Engineer: The target is a glutaminase from Microbacteriaceae, and the site is mostly helical, with methionine, valine and leucine lying among charged and polar side chains. How does a nanobody cover the greasy parts while accommodating their neighbors?

Target sequence: MNDPVAGIREMLSRAVVVLDHAGARDEAIARFVSPRRRLGFTRPAVMLPLGRVWRLGVLLLERDATVYATGSITRVTEPVRPNYQSLSAEQRRGYRAAAFKGGFAQGETVNFDATVIELDATQLRSSRGPLFLRGDSALVRWSRSAPDDDATDLESYLSDRVSLLVNPPEGA

Starting nanobody: QVQLQESGGGLVQAGGSLRLSCAASGNPLSLLEMGWYRQAPGKEREFVAAIVLKSITLYADSVKGRFTISRDNAKNTVYLQMNSLKPEDTAVYYCASGGGEYWGQGTQVTVSS

In silico complex, binder last:
Amino acid sequence: MNDPVAGIREMLSRAVVVLDHAGARDEAIARFVSPRRRLGFTRPAVMLPLGRVWRLGVLLLERDATVYATGSITRVTEPVRPNYQSLSAEQRRGYRAAAFKGGFAQGETVNFDATVIELDATQLRSSRGPLFLRGDSALVRWSRSAPDDDATDLESYLSDRVSLLVNPPEGA
Amino acid sequence: QVQLQESGGGLVQAGGSLRLSCAASGNPLSLLEMGWYRQAPGKEREFVAAIVLKSITLYADSVKGRFTISRDNAKNTVYLQMNSLKPEDTAVYYCASGGGEYWGQGTQVTVSS
């Protein structure tokens, strides 16, 4: 069969089944809403929750098999001084405060700025993102700086990353 | 359209080892998950081990640490290495693909005390 998108969908579906059955630890995914000024008030930044994903390195995977290119990550922390935090434009501190205001649990990891990967053969053949097609082969760019010759086939990539969540190394 | 052929069963003394093989052919998408189930007389068929995608392995608690599933993707062959065999491992072992959509005919494993 020369339908590589059907192959990608089946591989992602099998990964979801394994991860869900194992109760693998998932993480939040959210949309970052920038601070803005309106009518003399500064509306602070917030992370709006979008759901749960399994983080598989450069890919994020939802239970409905939607796949994302991994974006940025922050960890939920309570602001030390509310007025300082609400006025700050400092990027990393702002992301942490926005996640707290979004109501995520203390210490929880929140993924944001992730981009949905459309499973379309034409788009995947021209993709510069983490998932792409070379001919009928599905490949993963495991880092943004890695050359395409270092790409790993999707089946191997998923196998390795899912194994880490399902069979985590003891004592590591 | 999947064909599964088991081999490697037999009679072995407790504490011994056997290696089962399952040669598979057919639709590659149906072979993304392959595994072993077993059925003792008068009992329901039970899950033993599976390999998903290239190398994700899953085991029933009763065989963890004693059995190892592996896969030779070039030959489309899945193996079950069974060590430290016990009489309660006596069963017909079936290869399956697609989470039980396709089954082989089974191979008998008998472990004597």

Analyst: Every structure and outcome here is a computed prediction, not a laboratory measurement. Numbering is sequential along each chain, with no antibody scheme. Initially, the binder's CDR1 loop meets target Glu10, Met11 and Arg14, while CDR2 reaches target Met11, Val18 and the stretch from Asp153 to Asn167. Each mutant is compared with the parent sequence, the best design so far.

Engineer: Take Leu53→Phe and Ser55→His in CDR2. Leu53 rests on target Met11, Glu155 and Leu158, and Ser55 hydrogen-bonds to target Ser159. Does the mutant gain or lose affinity?

Analyst: It gains predicted affinity and becomes the parent sequence. Phe53 keeps those contacts and adds target Arg14, Ala15 and Ser159. His55 retains the bonding to Ser159 and adds a hydrogen bond to target Asp160. Broader nonpolar coverage and extra polar pairing may both help, though their shares cannot be separated.

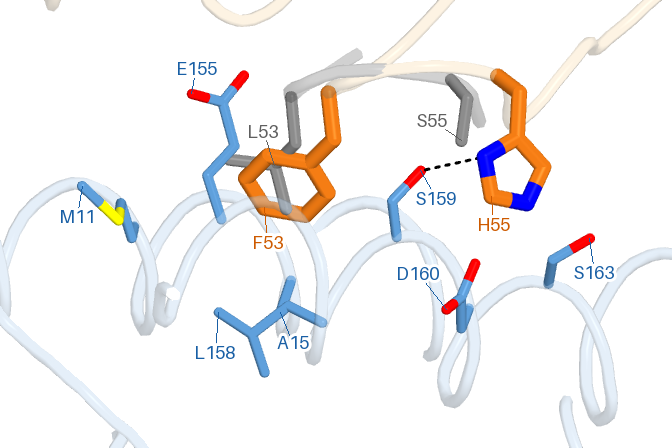
Leu53→Phe and Ser55→His, old side chains gray and new ones orange, with target residues including Met11, Leu158 and Asp160 in blue. Here and below, any dashes link polar atoms that lie close in one sampled model; the description keeps to bonds found in a majority of the models.

Engineer: Also in CDR2, consider Ile56→Thr and Leu58→Asn. Ile56 lies against target Ser159, Val162 and Ser163, while Leu58 has no regular partner. Stronger binder, weaker binder or no change?

Analyst: A much weaker binder, by prediction. No reliable bound arrangement emerges, so there are no new contacts to interpret. Both substitutions add polarity, and threonine may cover target Val162 poorly.

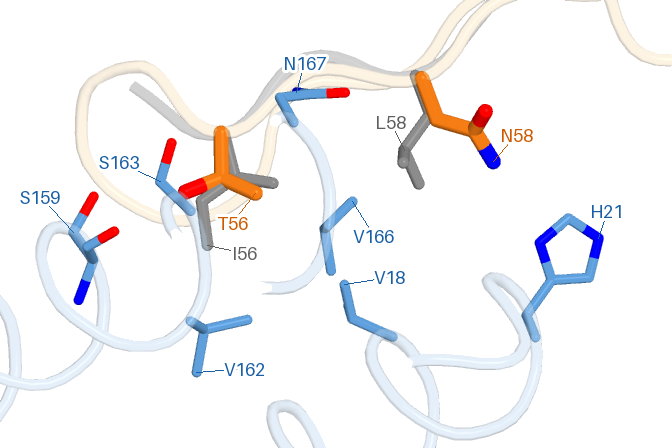
Ile56→Thr and Leu58→Asn, overlaid on the parent's pose near target His21, Val162 and Val166.

Engineer: Leu29→Tyr comes with Phe53→Lys. Leu29, in CDR1, touches target Gly7, and Phe53 covers the target patch around Met11 and Leu158. Improvement or regression?

Analyst: A large predicted regression, with no dependable placement. Burying lysine's charge on that patch is plausibly costly, although tyrosine may contribute.

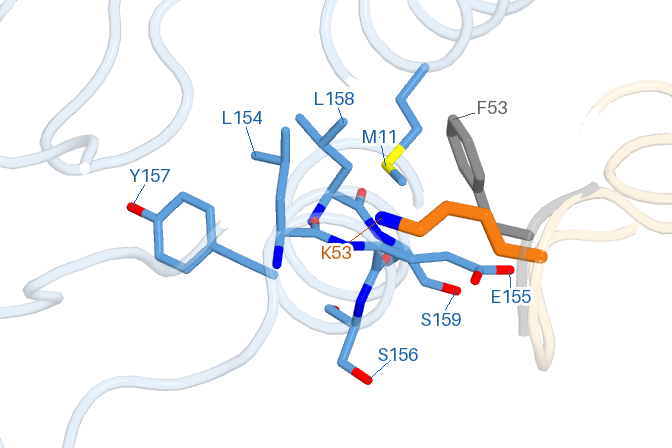
Phe53→Lys, superimposed on the parent's pose beside target Met11, Glu155 and Leu158.

Engineer: What happens to affinity with Val52→Trp and Leu58→Lys? Val52, in CDR2, contacts target Arg14 and Val18, and Leu58 makes no lasting contact.

Analyst: It is expected to fall sharply, and the binding geometry is uncertain. Tryptophan may be too large for valine's space, or the added charge may be unwelcome.

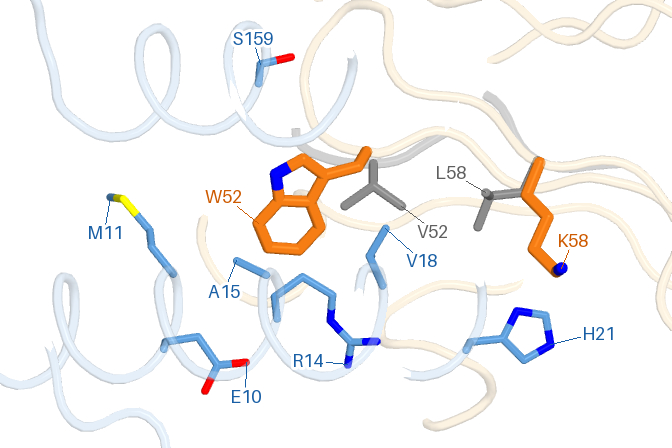
Val52→Trp and Leu58→Lys, placed on the parent's pose near target Arg14, Val18 and His21.

Engineer: How would you classify Glu33→Trp with His55→Ser? Glu33, in CDR1, forms a salt bridge with target Arg14, and His55 hydrogen-bonds to target Ser159 and Asp160.

Analyst: As a far weaker binder in the model. Trp33 lies against target Arg14 and Val17, but Ser55 holds no consistent contact, and binder Lys54 loses its backbone hydrogen bond to target Ser159. The bulky indole may shift the nanobody just as histidine's hold is removed.

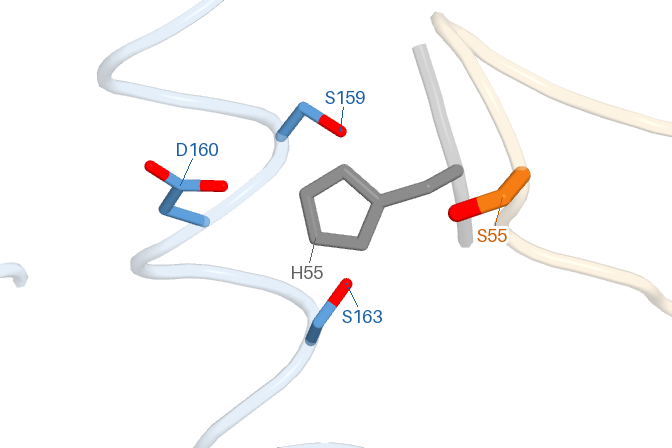
His55→Ser beside target Ser159, Asp160 and Ser163.

Engineer: Do Phe53→Tyr, Ile56→Val and Gly99→Thr improve binding or set it back? Phe53 sits on the target's Met11 patch, Ile56 meets target Val162, and Gly99, in CDR3, grazes target Arg14.

Analyst: They set predicted binding far back, leaving no trustworthy complex. Tyrosine's hydroxyl might be buried without a partner, but no single substitution can be blamed.

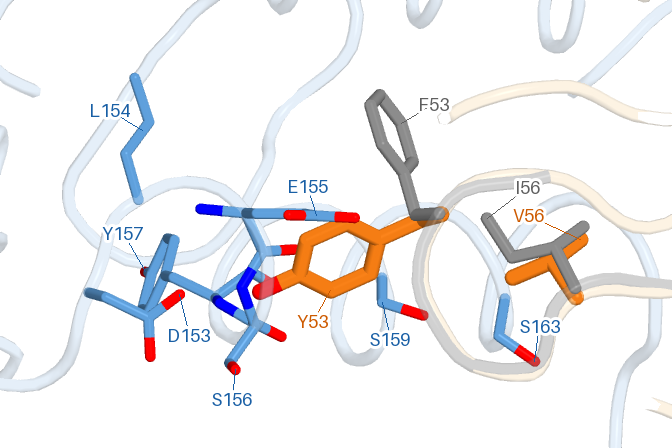
Phe53→Tyr and Ile56→Val, overlaid on the parent's pose near target Glu155, Ser159 and Ser163.

Engineer: Consider Leu29→Asp and Thr57→Leu. Leu29 leans on target Gly7, and Thr57, in CDR2, brushes target Asn167. Is affinity gained or lost?

Analyst: Much is lost in the prediction, and the nanobody has no clear position. Aspartate could be repelled by nearby target Glu10, while leucine removes a hydroxyl beside a polar loop residue.

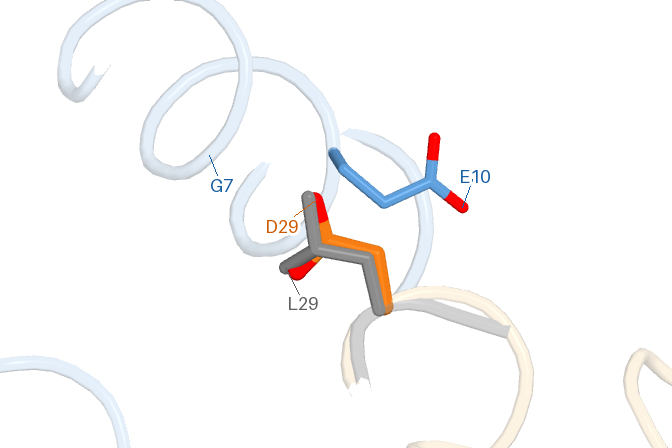
Leu29→Asp, set onto the parent's pose beside target Gly7 and Glu10.

Engineer: Now Phe53→Lys is paired with Thr57→Tyr, replacing the ring on target Met11 and Leu158 and the light contact with target Asn167. Stronger, weaker or unchanged?

Analyst: Computed to be far weaker, without a credible pose. Both Lys53 mutants fare badly, which suggests that the patch prefers a nonpolar partner, though each carries another substitution.

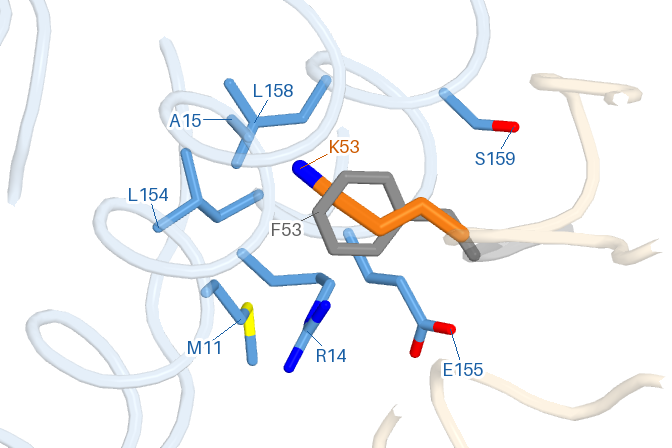
Phe53→Lys, overlaid on the parent's pose among target Met11, Arg14, Ala15 and Leu158.

Engineer: Take Leu29→Met, Lys54→Tyr and Ile56→His. Leu29 touches target Gly7, and Ile56 target Val162. Lys54, in CDR2, lies along target Glu155 and hydrogen-bonds to target Ser156 and Ser159. Is this an advance or a regression?

Analyst: A steep modelled regression, with the complex unresolved. Rings at 54 and 56 may fit this helix less well than aliphatic chains, but there are no contacts to confirm that.

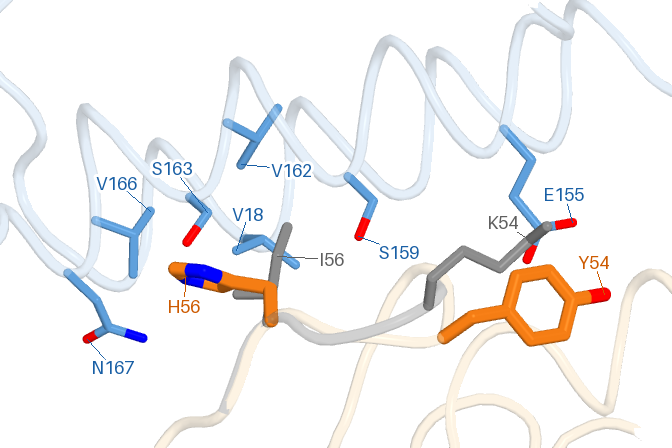
Ile56→His and Lys54→Tyr, superimposed on the parent's pose near target Glu155, Ser159 and Val162.

Engineer: Thr57→Asn and Gly98→Ala alter marginal contacts: Thr57 skims target Asn167, and Gly98, in CDR3, just reaches target Arg14. Does affinity rise or fall?

Analyst: Predicted affinity falls a long way, and no convincing arrangement remains. Such faint original contacts do not explain the loss.

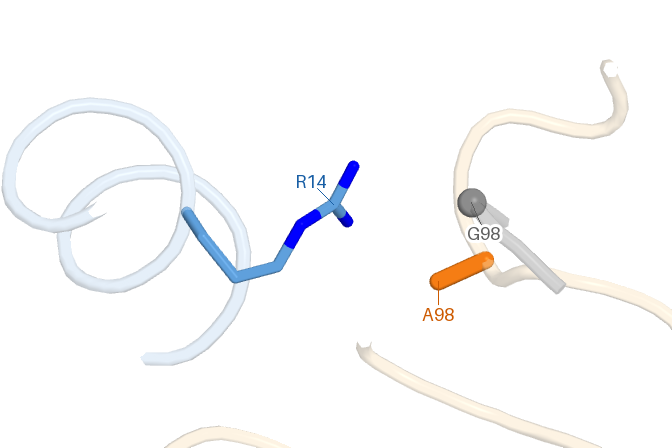
Gly98→Ala, placed on the parent's pose beside target Arg14.

Engineer: Where does Leu29→Ile with Leu32→Ala belong: stronger, weaker or unchanged? Both are in CDR1, with Leu29 on target Gly7 and Leu32 against target Glu10, Met11 and Glu155.

Analyst: Much weaker, as modelled, and its placement is doubtful. Alanine probably leaves a gap over Met11, and isoleucine's branching near the backbone could also matter.

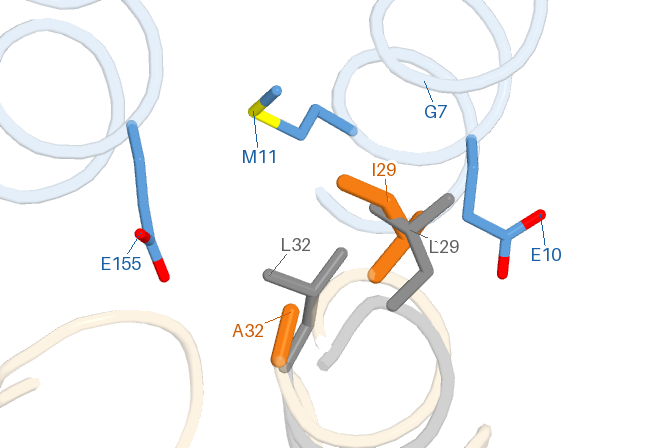
Leu29→Ile and Leu32→Ala with target Gly7, Glu10, Met11 and Glu155.

Engineer: What about Leu29→Phe, Phe53→Tyr and Lys54→Arg? The old residues meet the target around Gly7, Met11 and Ser156, respectively. Better or worse binding?

Analyst: Far worse in the prediction, with no settled pose, although each substitution keeps its broad chemical class. Tyr53 again appears in a poor mutant, making its hydroxyl a suspect without isolating it.

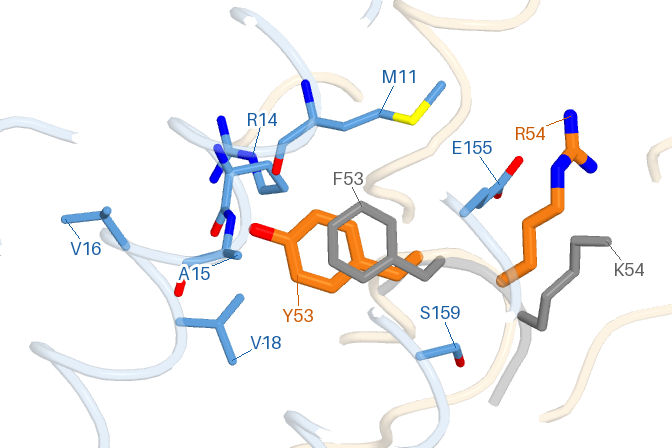
Phe53→Tyr and Lys54→Arg, overlaid on the parent's pose near target Met11, Arg14 and Glu155.

Engineer: Ile56→Val now comes with Gly98→Arg. Ile56 contacts target Ser159, Val162 and Ser163, and Gly98 hardly meets target Arg14. Does this gain or lose affinity?

Analyst: It is predicted to gain, and both substitutions enter the parent sequence. Arg98 forms a salt bridge with target Glu10, which may outweigh its closeness to the positive Arg14. Val56 keeps isoleucine's partners and adds target Val166, while binder Phe47 and Leu58 reach target His21. A smaller residue touching more suggests that the nanobody settles differently. Valine also now seems an unlikely sole cause of the earlier loss alongside Tyr53 and Thr99.

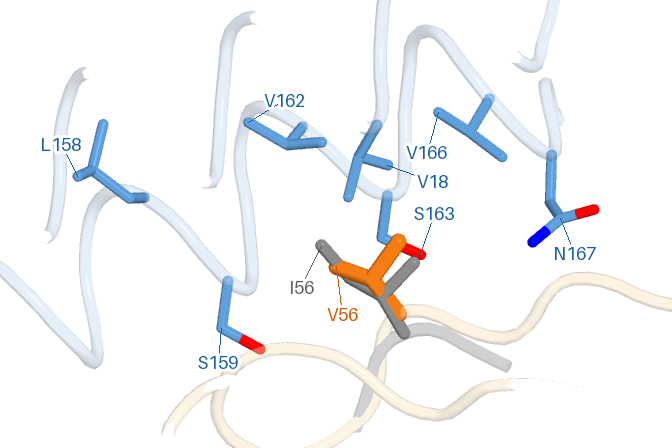
Ile56→Val among target Ser159, Val162, Ser163 and Val166.

Engineer: Classify Pro28→Thr, Leu32→Phe and Glu33→Met, all in CDR1. Pro28 has no stable target partner, Leu32 touches target Glu10, Met11, Arg14 and Glu155, and Glu33 pairs with the charge of that same Arg14.

Analyst: A stronger predicted binder, so all three carry forward. Thr28 still lacks a steady contact, and Phe32 keeps leucine's partners except Arg14. Met33 trades the salt bridge for packing against target Arg14 and Val17, so that charge pair appears dispensable here. Trp33 reaches the same residues in a poor mutant. Flexible methionine may fit more easily, but the accompanying sequences differ too.

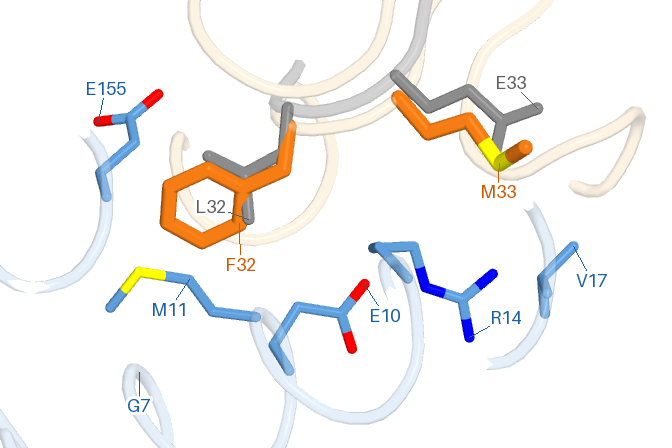
Leu32→Phe and Glu33→Met with target Glu10, Met11, Arg14, Val17 and Glu155.

Engineer: Consider Leu29→Pro and Lys54→Gly. Leu29 now rests on target Ala6 and Gly7. Lys54 forms a salt bridge with target Asp153 and hydrogen bonds with target Ser156 and Ser159. Improvement or regression?

Analyst: A large computed regression, with no well-defined complex. Glycine removes lysine's side-chain interactions and may loosen CDR2, while proline could distort CDR1.

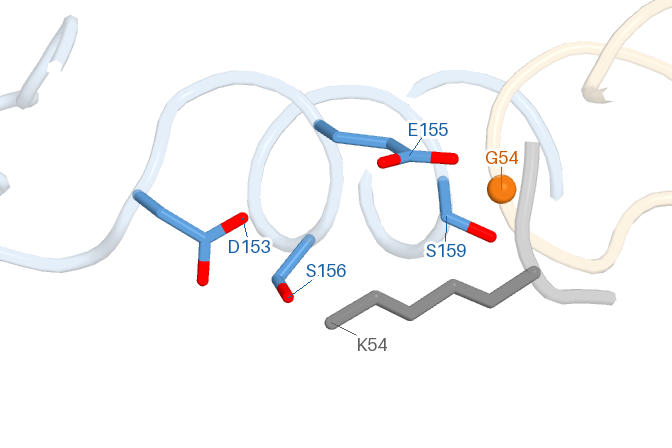
Lys54→Gly, set onto the parent's pose near target Asp153, Glu155, Ser156 and Ser159.

Engineer: Which design is best overall?

Analyst: The one carrying Pro28→Thr, Leu32→Phe, Glu33→Met, Leu53→Phe, Ser55→His, Ile56→Val and Gly98→Arg. It is predicted to bind far better than the starting nanobody, and its interface is modelled with confidence.

Final sequence: QVQLQESGGGLVQAGGSLRLSCAASGNTLSLFMMGWYRQAPGKEREFVAAIVFKHVTLYADSVKGRFTISRDNAKNTVYLQMNSLKPEDTAVYYCASRGGEYWGQGTQVTVSS

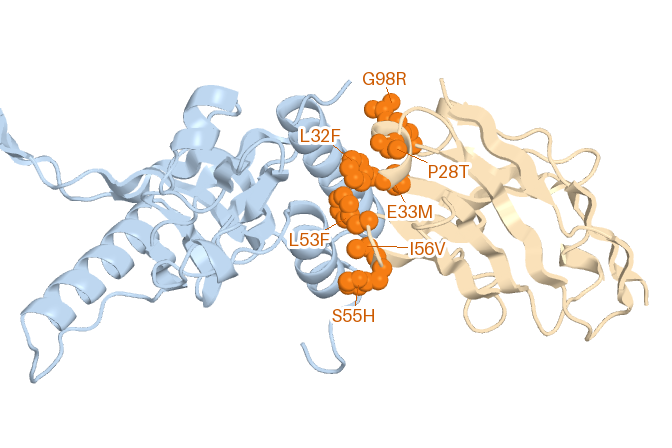
The whole final complex, with the target pale blue, the binder pale orange and side chains that differ from the start as orange spheres.

Engineer: What does this target want from a binder?

Analyst: The predictions favor a CDR2 that combines nonpolar packing with polar anchors. Phe53 spans target Met11, Ala15 and Leu158, while aliphatic Val52, Val56 and Leu58 between them cover target Val18, Val162 and Val166. Lys54 offers a positive charge to target Asp153, His55 hydrogen-bonds to target Ser159 and Asp160, and Thr57 makes a backbone hydrogen bond with target Asn167. Along the target's N-terminal helix, they favor hydrophobic side chains at binder positions 29, 32 and 33, with Arg98 reaching target Glu10.

They disfavor mutants with a charge or hydroxyl at binder position 53, tryptophan at 33 or 52, polar residues at 56, alanine at 32, or replacements for Leu29, Lys54 or Thr57. Because every mutant combines substitutions, each single-position preference remains an inference.